# Side-chain recognition between a minibinder and an AraC effector-binding domain protein

The target is an AraC effector-binding domain-containing protein from Shewanella.

Target sequence: MSEIKDVMASPVLVNQAVTGVWGLAVRTSNHAEQDVETQKIAPLWQQLMSRSEVQSNTSSPMYGCYYGYESNHNGEFSVLAGLAAGVSKVVDDGSHLNGLSETNELTELTLAAGKYLCFSAKGEVPGIVISLWGQIWQYFEASHCQFERSYNTDYECYTSMDGVDIYIGVKQRK

Starting minibinder: SRELKIILADILRGQYQAVGEKGVDLKDYLRKANKVFREIERLYEEDGMPFDEAVDLFYKRAKELLN

Here is the predicted structure of the unmutated complex.
Amino acid sequence: MSEIKDVMASPVLVNQAVTGVWGLAVRTSNHAEQDVETQKIAPLWQQLMSRSEVQSNTSSPMYGCYYGYESNHNGEFSVLAGLAAGVSKVVDDGSHLNGLSETNELTELTLAAGKYLCFSAKGEVPGIVISLWGQIWQYFEASHCQFERSYNTDYECYTSMDGVDIYIGVKQRK
Amino acid sequence: SRELKIILADILRGQYQAVGEKGVDLKDYLRKANKVFREIERLYEEDGMPFDEAVDLFYKRAKELLN
Repeated sequence: MSEIKDVMASPVLVNQAVTGVWGLAVRTSNHAEQDVETQKIAPLWQQLMSRSEVQSNTSSPMYGCYYGYESNHNGEFSVLAGLAAGVSKVVDDGSHLNGLSETNELTELTLAAGKYLCFSAKGEVPGIVISLWGQIWQYFEASHCQFERSYNTDYECYTSMDGVDIYIGVKQRK
Repeated sequence: SRELKIILADILRGQYQAVGEKGVDLKDYLRKANKVFREIERLYEEDGMPFDEAVDLFYKRAKELLN
């Protein structure tokens, strides 16, 4: 049995530009996600991946976005599973033609610009994702951590079949 | 499959709070969860377990590891 050892790099502090994502969204909590009867995130991904727009974009990175935090990770938050929204959004003038858009069923999210810590790994998913989240949890619980989580937007970017970047929104501790 | 892997990773992310509350060693938990994942992946890909059944089984097994 192989060990998960490909998740050892220190996180990188980056400044991210505004990033648009569109997809399907749900409101949940970590408590709700503990039980199959109350979980929301797994069904969300199943719904997203069943859509023809997603199936026709198999080479595009997938995003798992966490936003709308009630408080911290212990409260409610929203999750969007989706794809990048492209370079720009066409401004809607409110005409009836909006009702014919394929994106009417989809939610668009703007991932905040600003400072993020990027945790990256390459290897077999889900193992590398599990390991990255473990590293993230330990990093921010360390008493000497230089950063606080902002709880504005956080996101996973599944860059390939064997690669993932997890961006955690941060601010400098005072 | 990519879908199964992403979903199972999100299931384990959702267990984070419970891991801390029960005082479970996170590294040991993740090691055991990875073994469960490989078993379920085999059941799905080799034995033909339905996709939804594989997801539900992983939820059950991941929660059992907290005990």

The structures shown here and every change in binding are computational predictions, not measurements.

## Helix 1 and the flanking helices

The first round applies Arg13→His/Gln15→Ser to helix 1 of the starting design, the initial baseline, and the pair is predicted to impair binding. In the baseline, Arg13 hydrogen-bonds to target Asn30 and Tyr66 and lies against Tyr66 and Trp133, while Gln15 rests on target Gln34. The shorter replacements may not reach these partners, but the variant has no reliable bound structure, and neither mutation can be singled out.

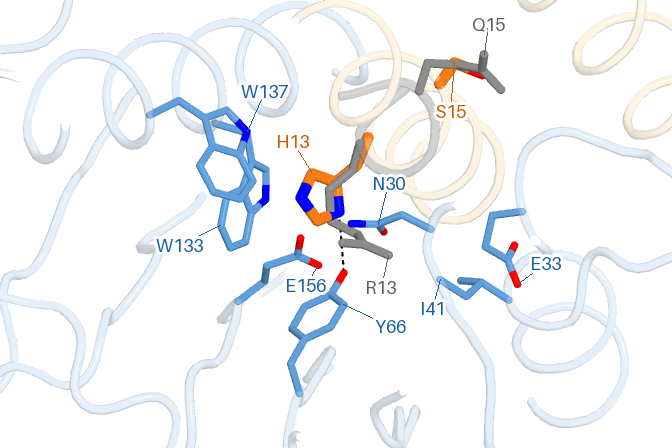
Arg13→His/Gln15→Ser near target Asn30, Tyr66 and Trp133, with old side chains in gray, new ones in orange and target residues in blue. These views use one predicted model apiece and draw its polar contacts as dashes; the description keeps to bonds found in a majority of the models.

Asp52→Glu, in helix 3, is predicted to be neutral. The aspartate hydrogen-bonds to target Gln46, which the longer glutamate only grazes. Meanwhile, binder Tyr16 and Leu30 gain contacts with target Gly134 and Ser131, so the lost bond is either minor or compensated. As with any neutral result, the baseline is kept.

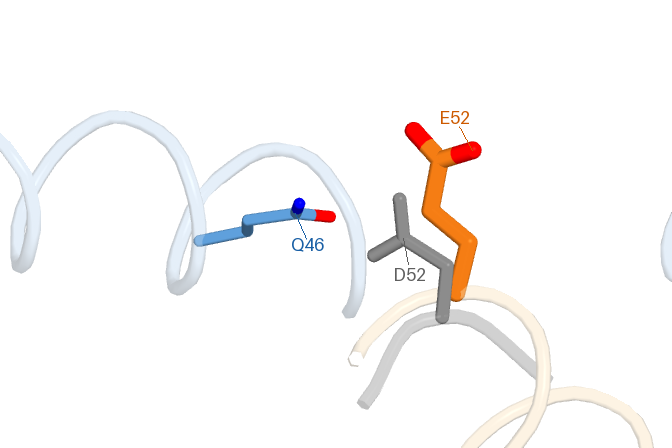
Asp52→Glu beside target Gln46.

With Leu30→Phe/Asp56→Glu, in helices 2 and 3, computed binding goes down. Leu30 originally sits against target Ile130, whereas Asp56 hardly reaches target Val36. A rigid aromatic ring could crowd the target helix bearing Ile130, although the variant's placement is uncertain and the glutamate may also contribute.

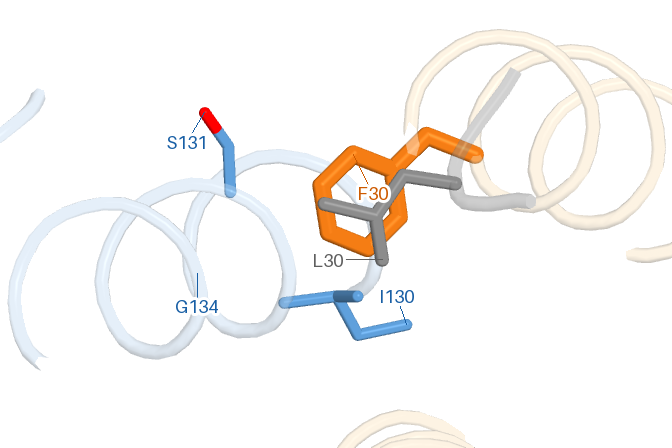
Leu30→Phe facing target Ile130, Ser131 and Gly134.

Lys5→Tyr, in helix 1, leaves computed binding about level. The ring takes over the lysine's packing against target Val125 and Pro126 and extends it to Tyr158. That gain may be offset elsewhere: binder Arg2 and Arg13 lose hydrogen bonds to the target's Thr58 backbone and Tyr66, respectively, and binder Leu26 leaves target Trp137.

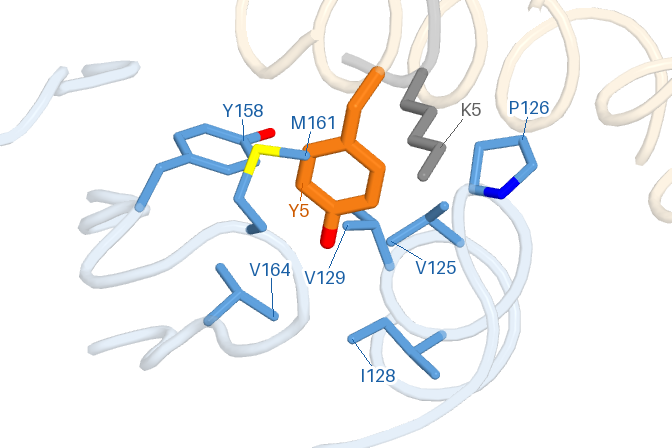
Lys5→Tyr among target Val125, Pro126 and Tyr158.

The next round, Ile6→Met/Ala9→Ser in helix 1, is predicted to be deleterious. Ile6 fits against target Trp45 and Tyr158, and Ala9 against target Pro126 and Val129. No dependable complex emerges for the variant. Plausibly, flexible methionine fills the aromatic site less snugly, or the serine hydroxyl is poorly suited to nonpolar neighbors.

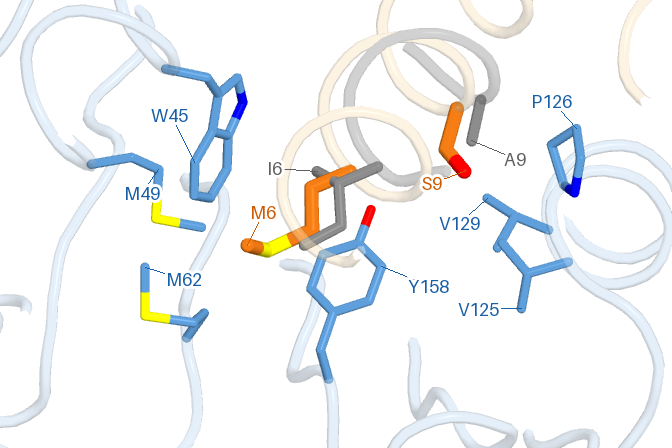
Ile6→Met/Ala9→Ser with target Trp45, Pro126, Val129 and Tyr158.

In helix 2, Leu30→Lys/Arg38→Val has little predicted effect. Lys30 exchanges the leucine's contact with target Ile130 for packing at Gly127 and a hydrogen bond to Ser131, while neither residue at position 38 steadily engages the target. Binder Tyr29 takes up the Ile130 contact, but binder Asp10 and Tyr59 lose hydrogen bonds to target Tyr66 and Gln39. Leucine thus appears replaceable at position 30.

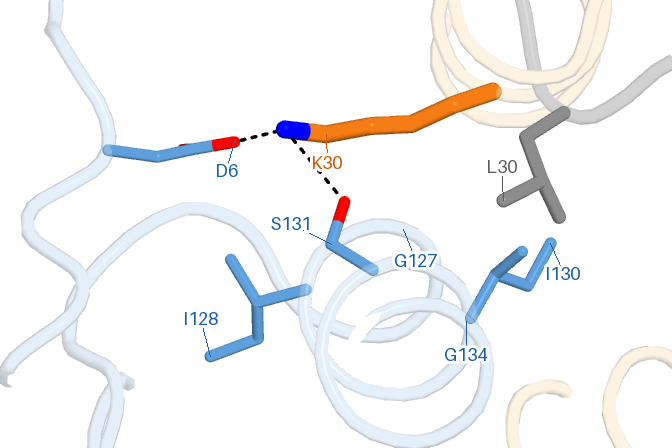
Leu30→Lys alongside target Gly127, Ile130 and Ser131.

Ile6→Phe/Arg38→Asn is predicted to impair binding, and the variant cannot be placed reliably. Since Arg38 has no persistent target contact in the baseline, suspicion falls on position 6, where phenylalanine may be too bulky for the space beside target Trp45 and Tyr158. The paired mutations leave this unproven.

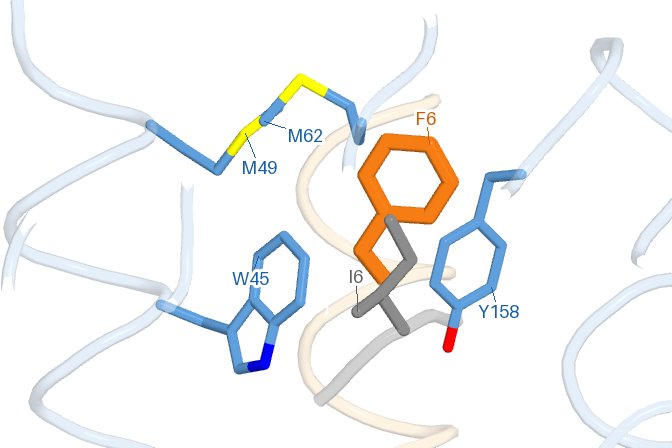
Ile6→Phe amid target Trp45, Met49, Met62 and Tyr158.

## The polar rim

For Gln15→Ala alone, computed binding falls. Glutamine lies against target Gln34, a contact that a methyl group probably cannot maintain, though the variant's bound geometry is unresolved. The result suggests that shortening this side chain could also have contributed in the first round.

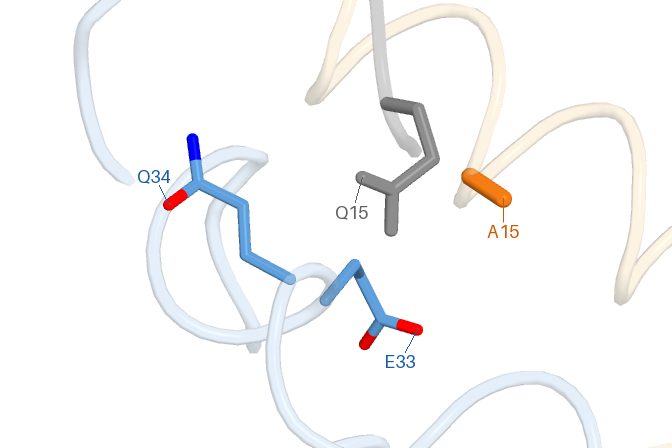
Gln15→Ala near target Glu33 and Gln34.

Asp52→Ala/Lys63→Glu, both in helix 3, is predicted to be neutral. Alanine gives up the hydrogen bond to target Gln46, and the charge reversal removes the salt bridge to target Asp35, leaving Glu63 without a steady partner. Such polar pairs compete with water, which may explain why they seem dispensable here.

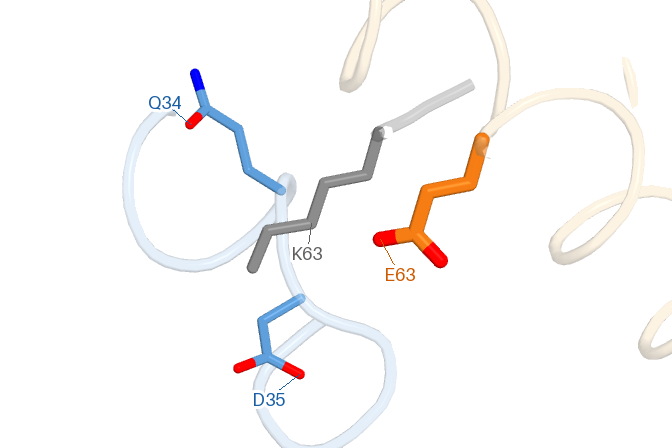
Lys63→Glu opposite target Gln34 and Asp35.

Phe51→Leu, in the same helix, makes no appreciable difference to predicted binding. The phenyl ring leans on target Gln46, whereas the smaller leucine makes no lasting contact. Binder Arg13 also loses its hydrogen bond to target Tyr66. Neither interaction appears essential in this baseline.

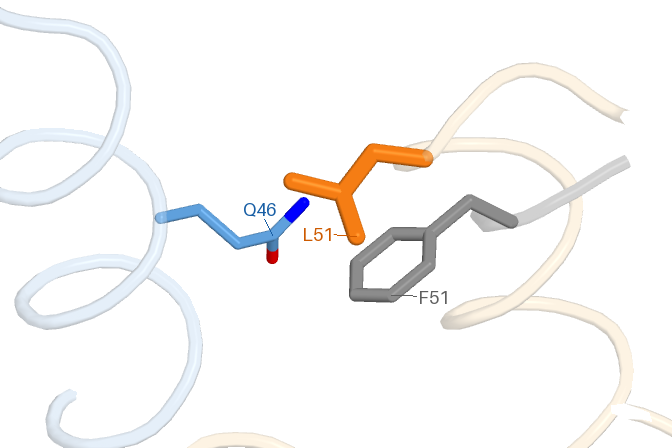
Phe51→Leu next to target Gln46.

## The target helices bearing Trp45 and Ile130

Ile7→Glu, in helix 1, is predicted to be deleterious. Isoleucine covers target Ala42, Trp45 and Gln46, and the glutamate variant yields no trustworthy bound arrangement. The likely cost is twofold: hydrophobic packing is lost, and a carboxylate must shed water against an uncharged surface.

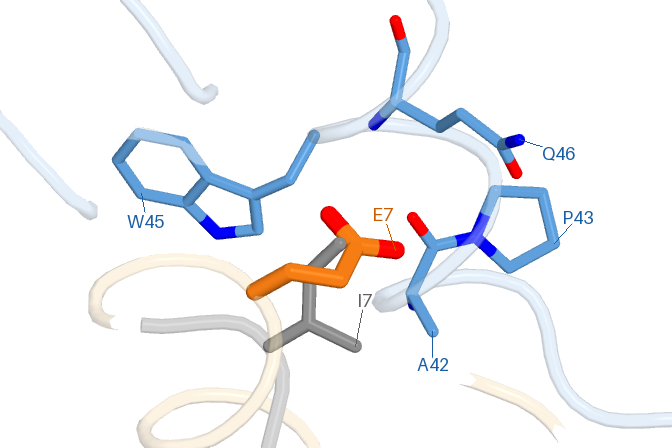
Ile7→Glu with target Ala42, Trp45 and Gln46.

After Leu12→Phe/Val55→Lys, in helices 1 and 3, computed binding goes down. In the baseline, Leu12 meets target Ile130 and Val55 just brushes target Gln46. Either the added bulk or the new charge could be responsible, and the modelled complex is too uncertain to distinguish them.

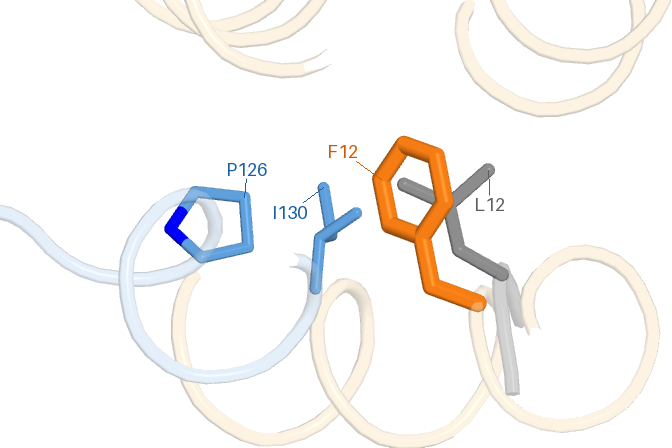
Leu12→Phe near target Pro126 and Ile130.

Leu30→Val is predicted to improve binding greatly, and the variant becomes the baseline. The shorter side chain settles against target Gly127 instead of Ile130. Glycine leaves room for a close approach, so valine may let the binder seat differently. Consistent with this, binder Lys5 reaches target Met161 and binder Leu8 meets target Pro126. Binder Asp10 also changes partners, losing its hydrogen bonds to target Trp45 and Tyr66 and moving from the like charge of Glu156 toward that of Glu33.

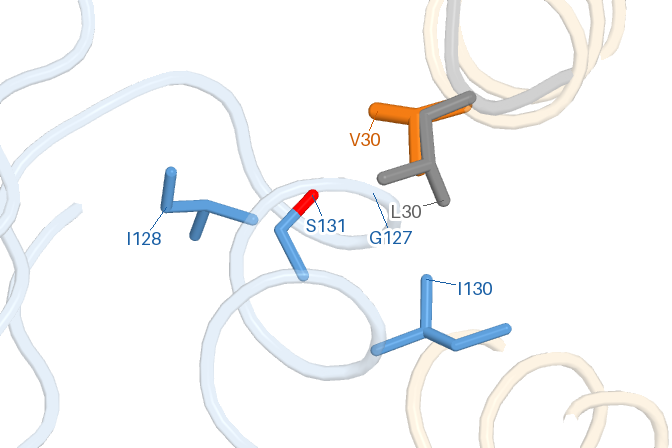
Leu30→Val near target Gly127 and Ile130, with the old binder laid onto the new pose.

## The face of helix 1

On the Val30 baseline, Asp10→Pro is predicted to impair binding. Asp10 now touches target Ile41 and hydrogen-bonds to the Ala42 backbone, close to the negative charge of Glu33. Proline removes that repulsion and contacts target Ile41 and Trp45, but the hydrogen bond disappears and binder Arg2 parts from target Met62. Proline can also distort a helix, which may be costly in this sequence context.

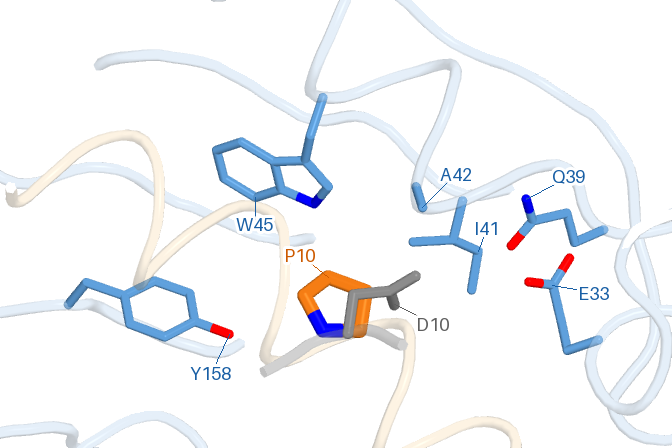
Asp10→Pro among target Glu33, Ile41, Ala42 and Trp45.

Asp10→Ser leaves computed binding essentially unchanged. Serine keeps the contact with target Ile41 while shedding both the bond to the Ala42 backbone and the repulsion from Glu33. These effects may cancel, and a carboxylate does not seem to be required here.

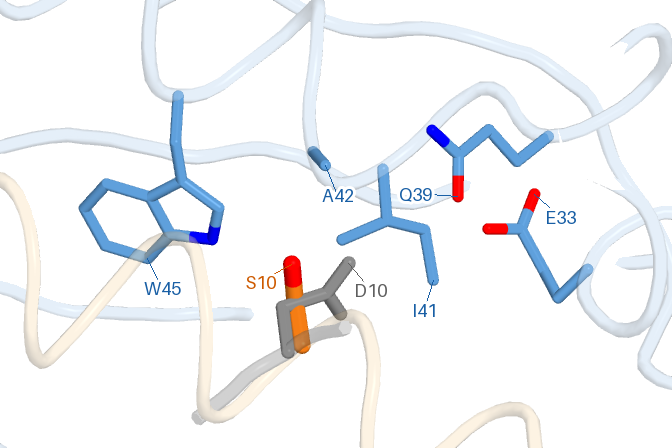
Asp10→Ser beside target Glu33, Ile41 and Ala42.

With Ile6→Val, computed binding drops sharply. Isoleucine in this baseline spans target Trp45, Met49, Met62 and Tyr158. Valine, only a carbon smaller, no longer reaches Met62, and binder Arg2 loses its hydrogen bond to the backbone of target Thr58. This points to a pocket that needs precise filling, in keeping with the earlier variants containing methionine or phenylalanine at this position.

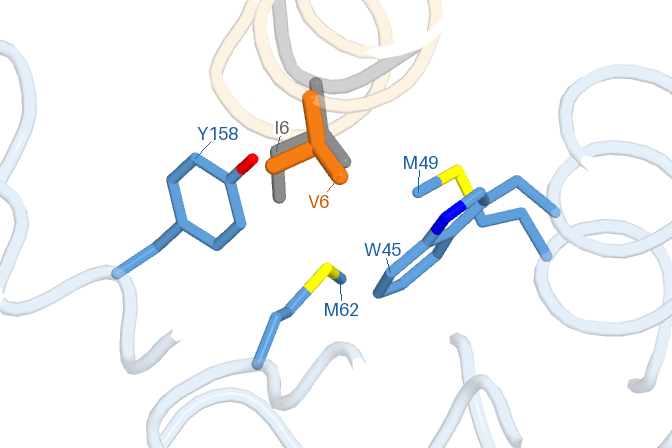
Ile6→Val surrounded by target Trp45, Met49, Met62 and Tyr158.

Combining Asp10→Pro/Phe51→Leu is predicted to be beneficial, and both mutations join Val30 in the baseline. Pro10 lies against target Ile41 and Ala42, without the aspartate's hydrogen bond or its repulsion from Glu33. Leu51 skims target Gln46, where Phe51 no longer has a steady contact. Binder Arg2 gains a hydrogen bond to the backbone of target Tyr158, and binder Gln17 and Ala18 reach target Trp137 and Gln34. In exchange, binder Lys5, Leu8 and Arg13 lose interactions with target Met161, Pro126 and Asn30, respectively.

Proline alone is predicted to be deleterious, and leucine alone neutral on the earlier baseline, so the benefit seems to belong to the combination. The local contacts do not explain this coupling.

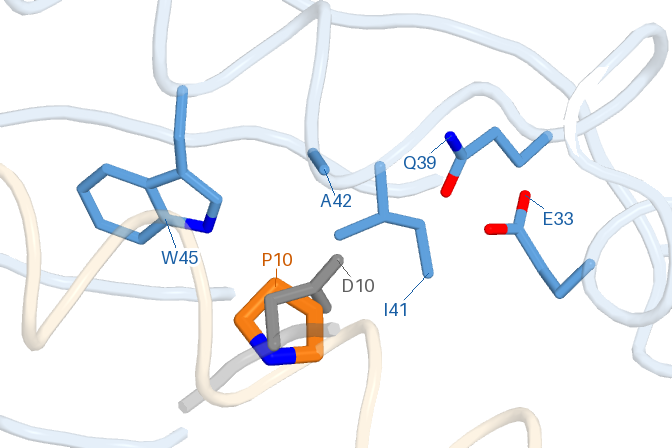
Asp10→Pro with target Glu33, Gln39, Ile41 and Ala42.

Leu8→Ser is predicted to improve binding and is carried forward. Leucine only grazes target Pro126 in this baseline, while serine sits against it. Binder Lys5, Ile7 and Arg38 gain packing with target Met161, Ala42 and Glu124, respectively, although Ile7 leaves target Met49 and binder Asp52 loses its bond to target Gln46. The smaller side chain may allow a closer fit around Pro126.

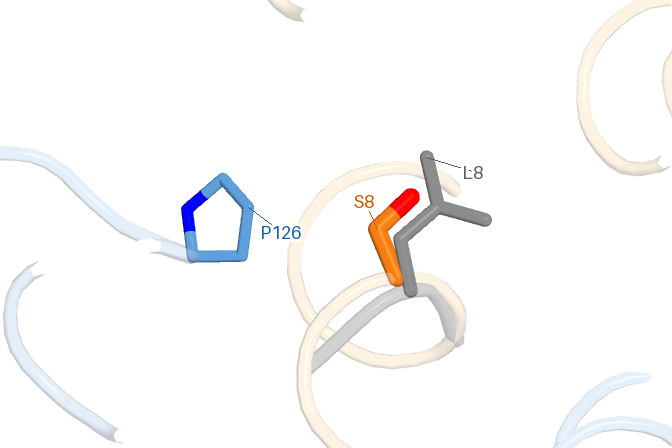
Leu8→Ser beside target Pro126.

## The interface as a whole

The best design overall carries Leu8→Ser/Asp10→Pro/Leu30→Val/Phe51→Leu and is predicted to bind far better than the start, with a confidently modelled interface.

Final sequence: SRELKIISAPILRGQYQAVGEKGVDLKDYVRKANKVFREIERLYEEDGMPLDEAVDLFYKRAKELLN

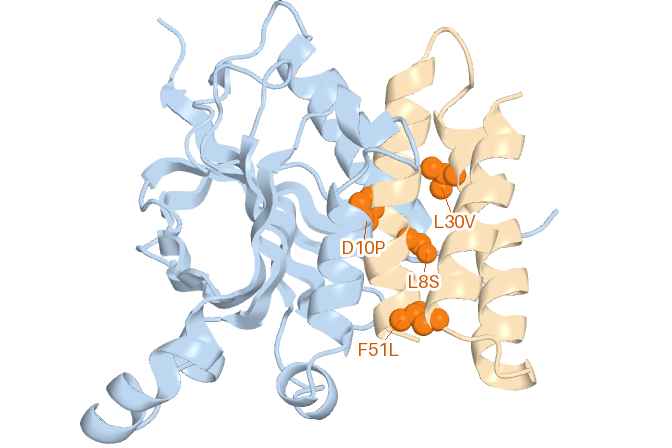
The whole final complex, with the target in pale blue, the binder in pale orange and side chains that differ from the start as orange spheres.

The predictions favor a binder whose first helix carries the interface through closely fitted nonpolar side chains. Position 6 is best served by isoleucine, filling the site formed by target Trp45, Met49, Met62 and Tyr158, and position 7 by a hydrophobic residue over target Ala42 and Trp45. Ala9 against target Val129, Leu12 against target Pro126 and Ile130, and Arg13 along target Trp133 and Trp137 are worth retaining, though each is changed only alongside another mutation. Glutamine is preferred at position 15 in the starting design, even though it has no steady contact in the final complex.

Near target Pro126 and Gly127, the predictions favor compact residues: serine at binder position 8 and, above all, valine at 30. Proline at 10, facing target Ile41 and Ala42, is favored only in the company of Leu51. The polar contacts of binder Asp52 and Lys63 appear expendable. The changes to avoid are shortening or reshaping Ile6, putting a negative charge at position 7, trimming Gln15 and, more tentatively, adding aromatic bulk at 12 or 30.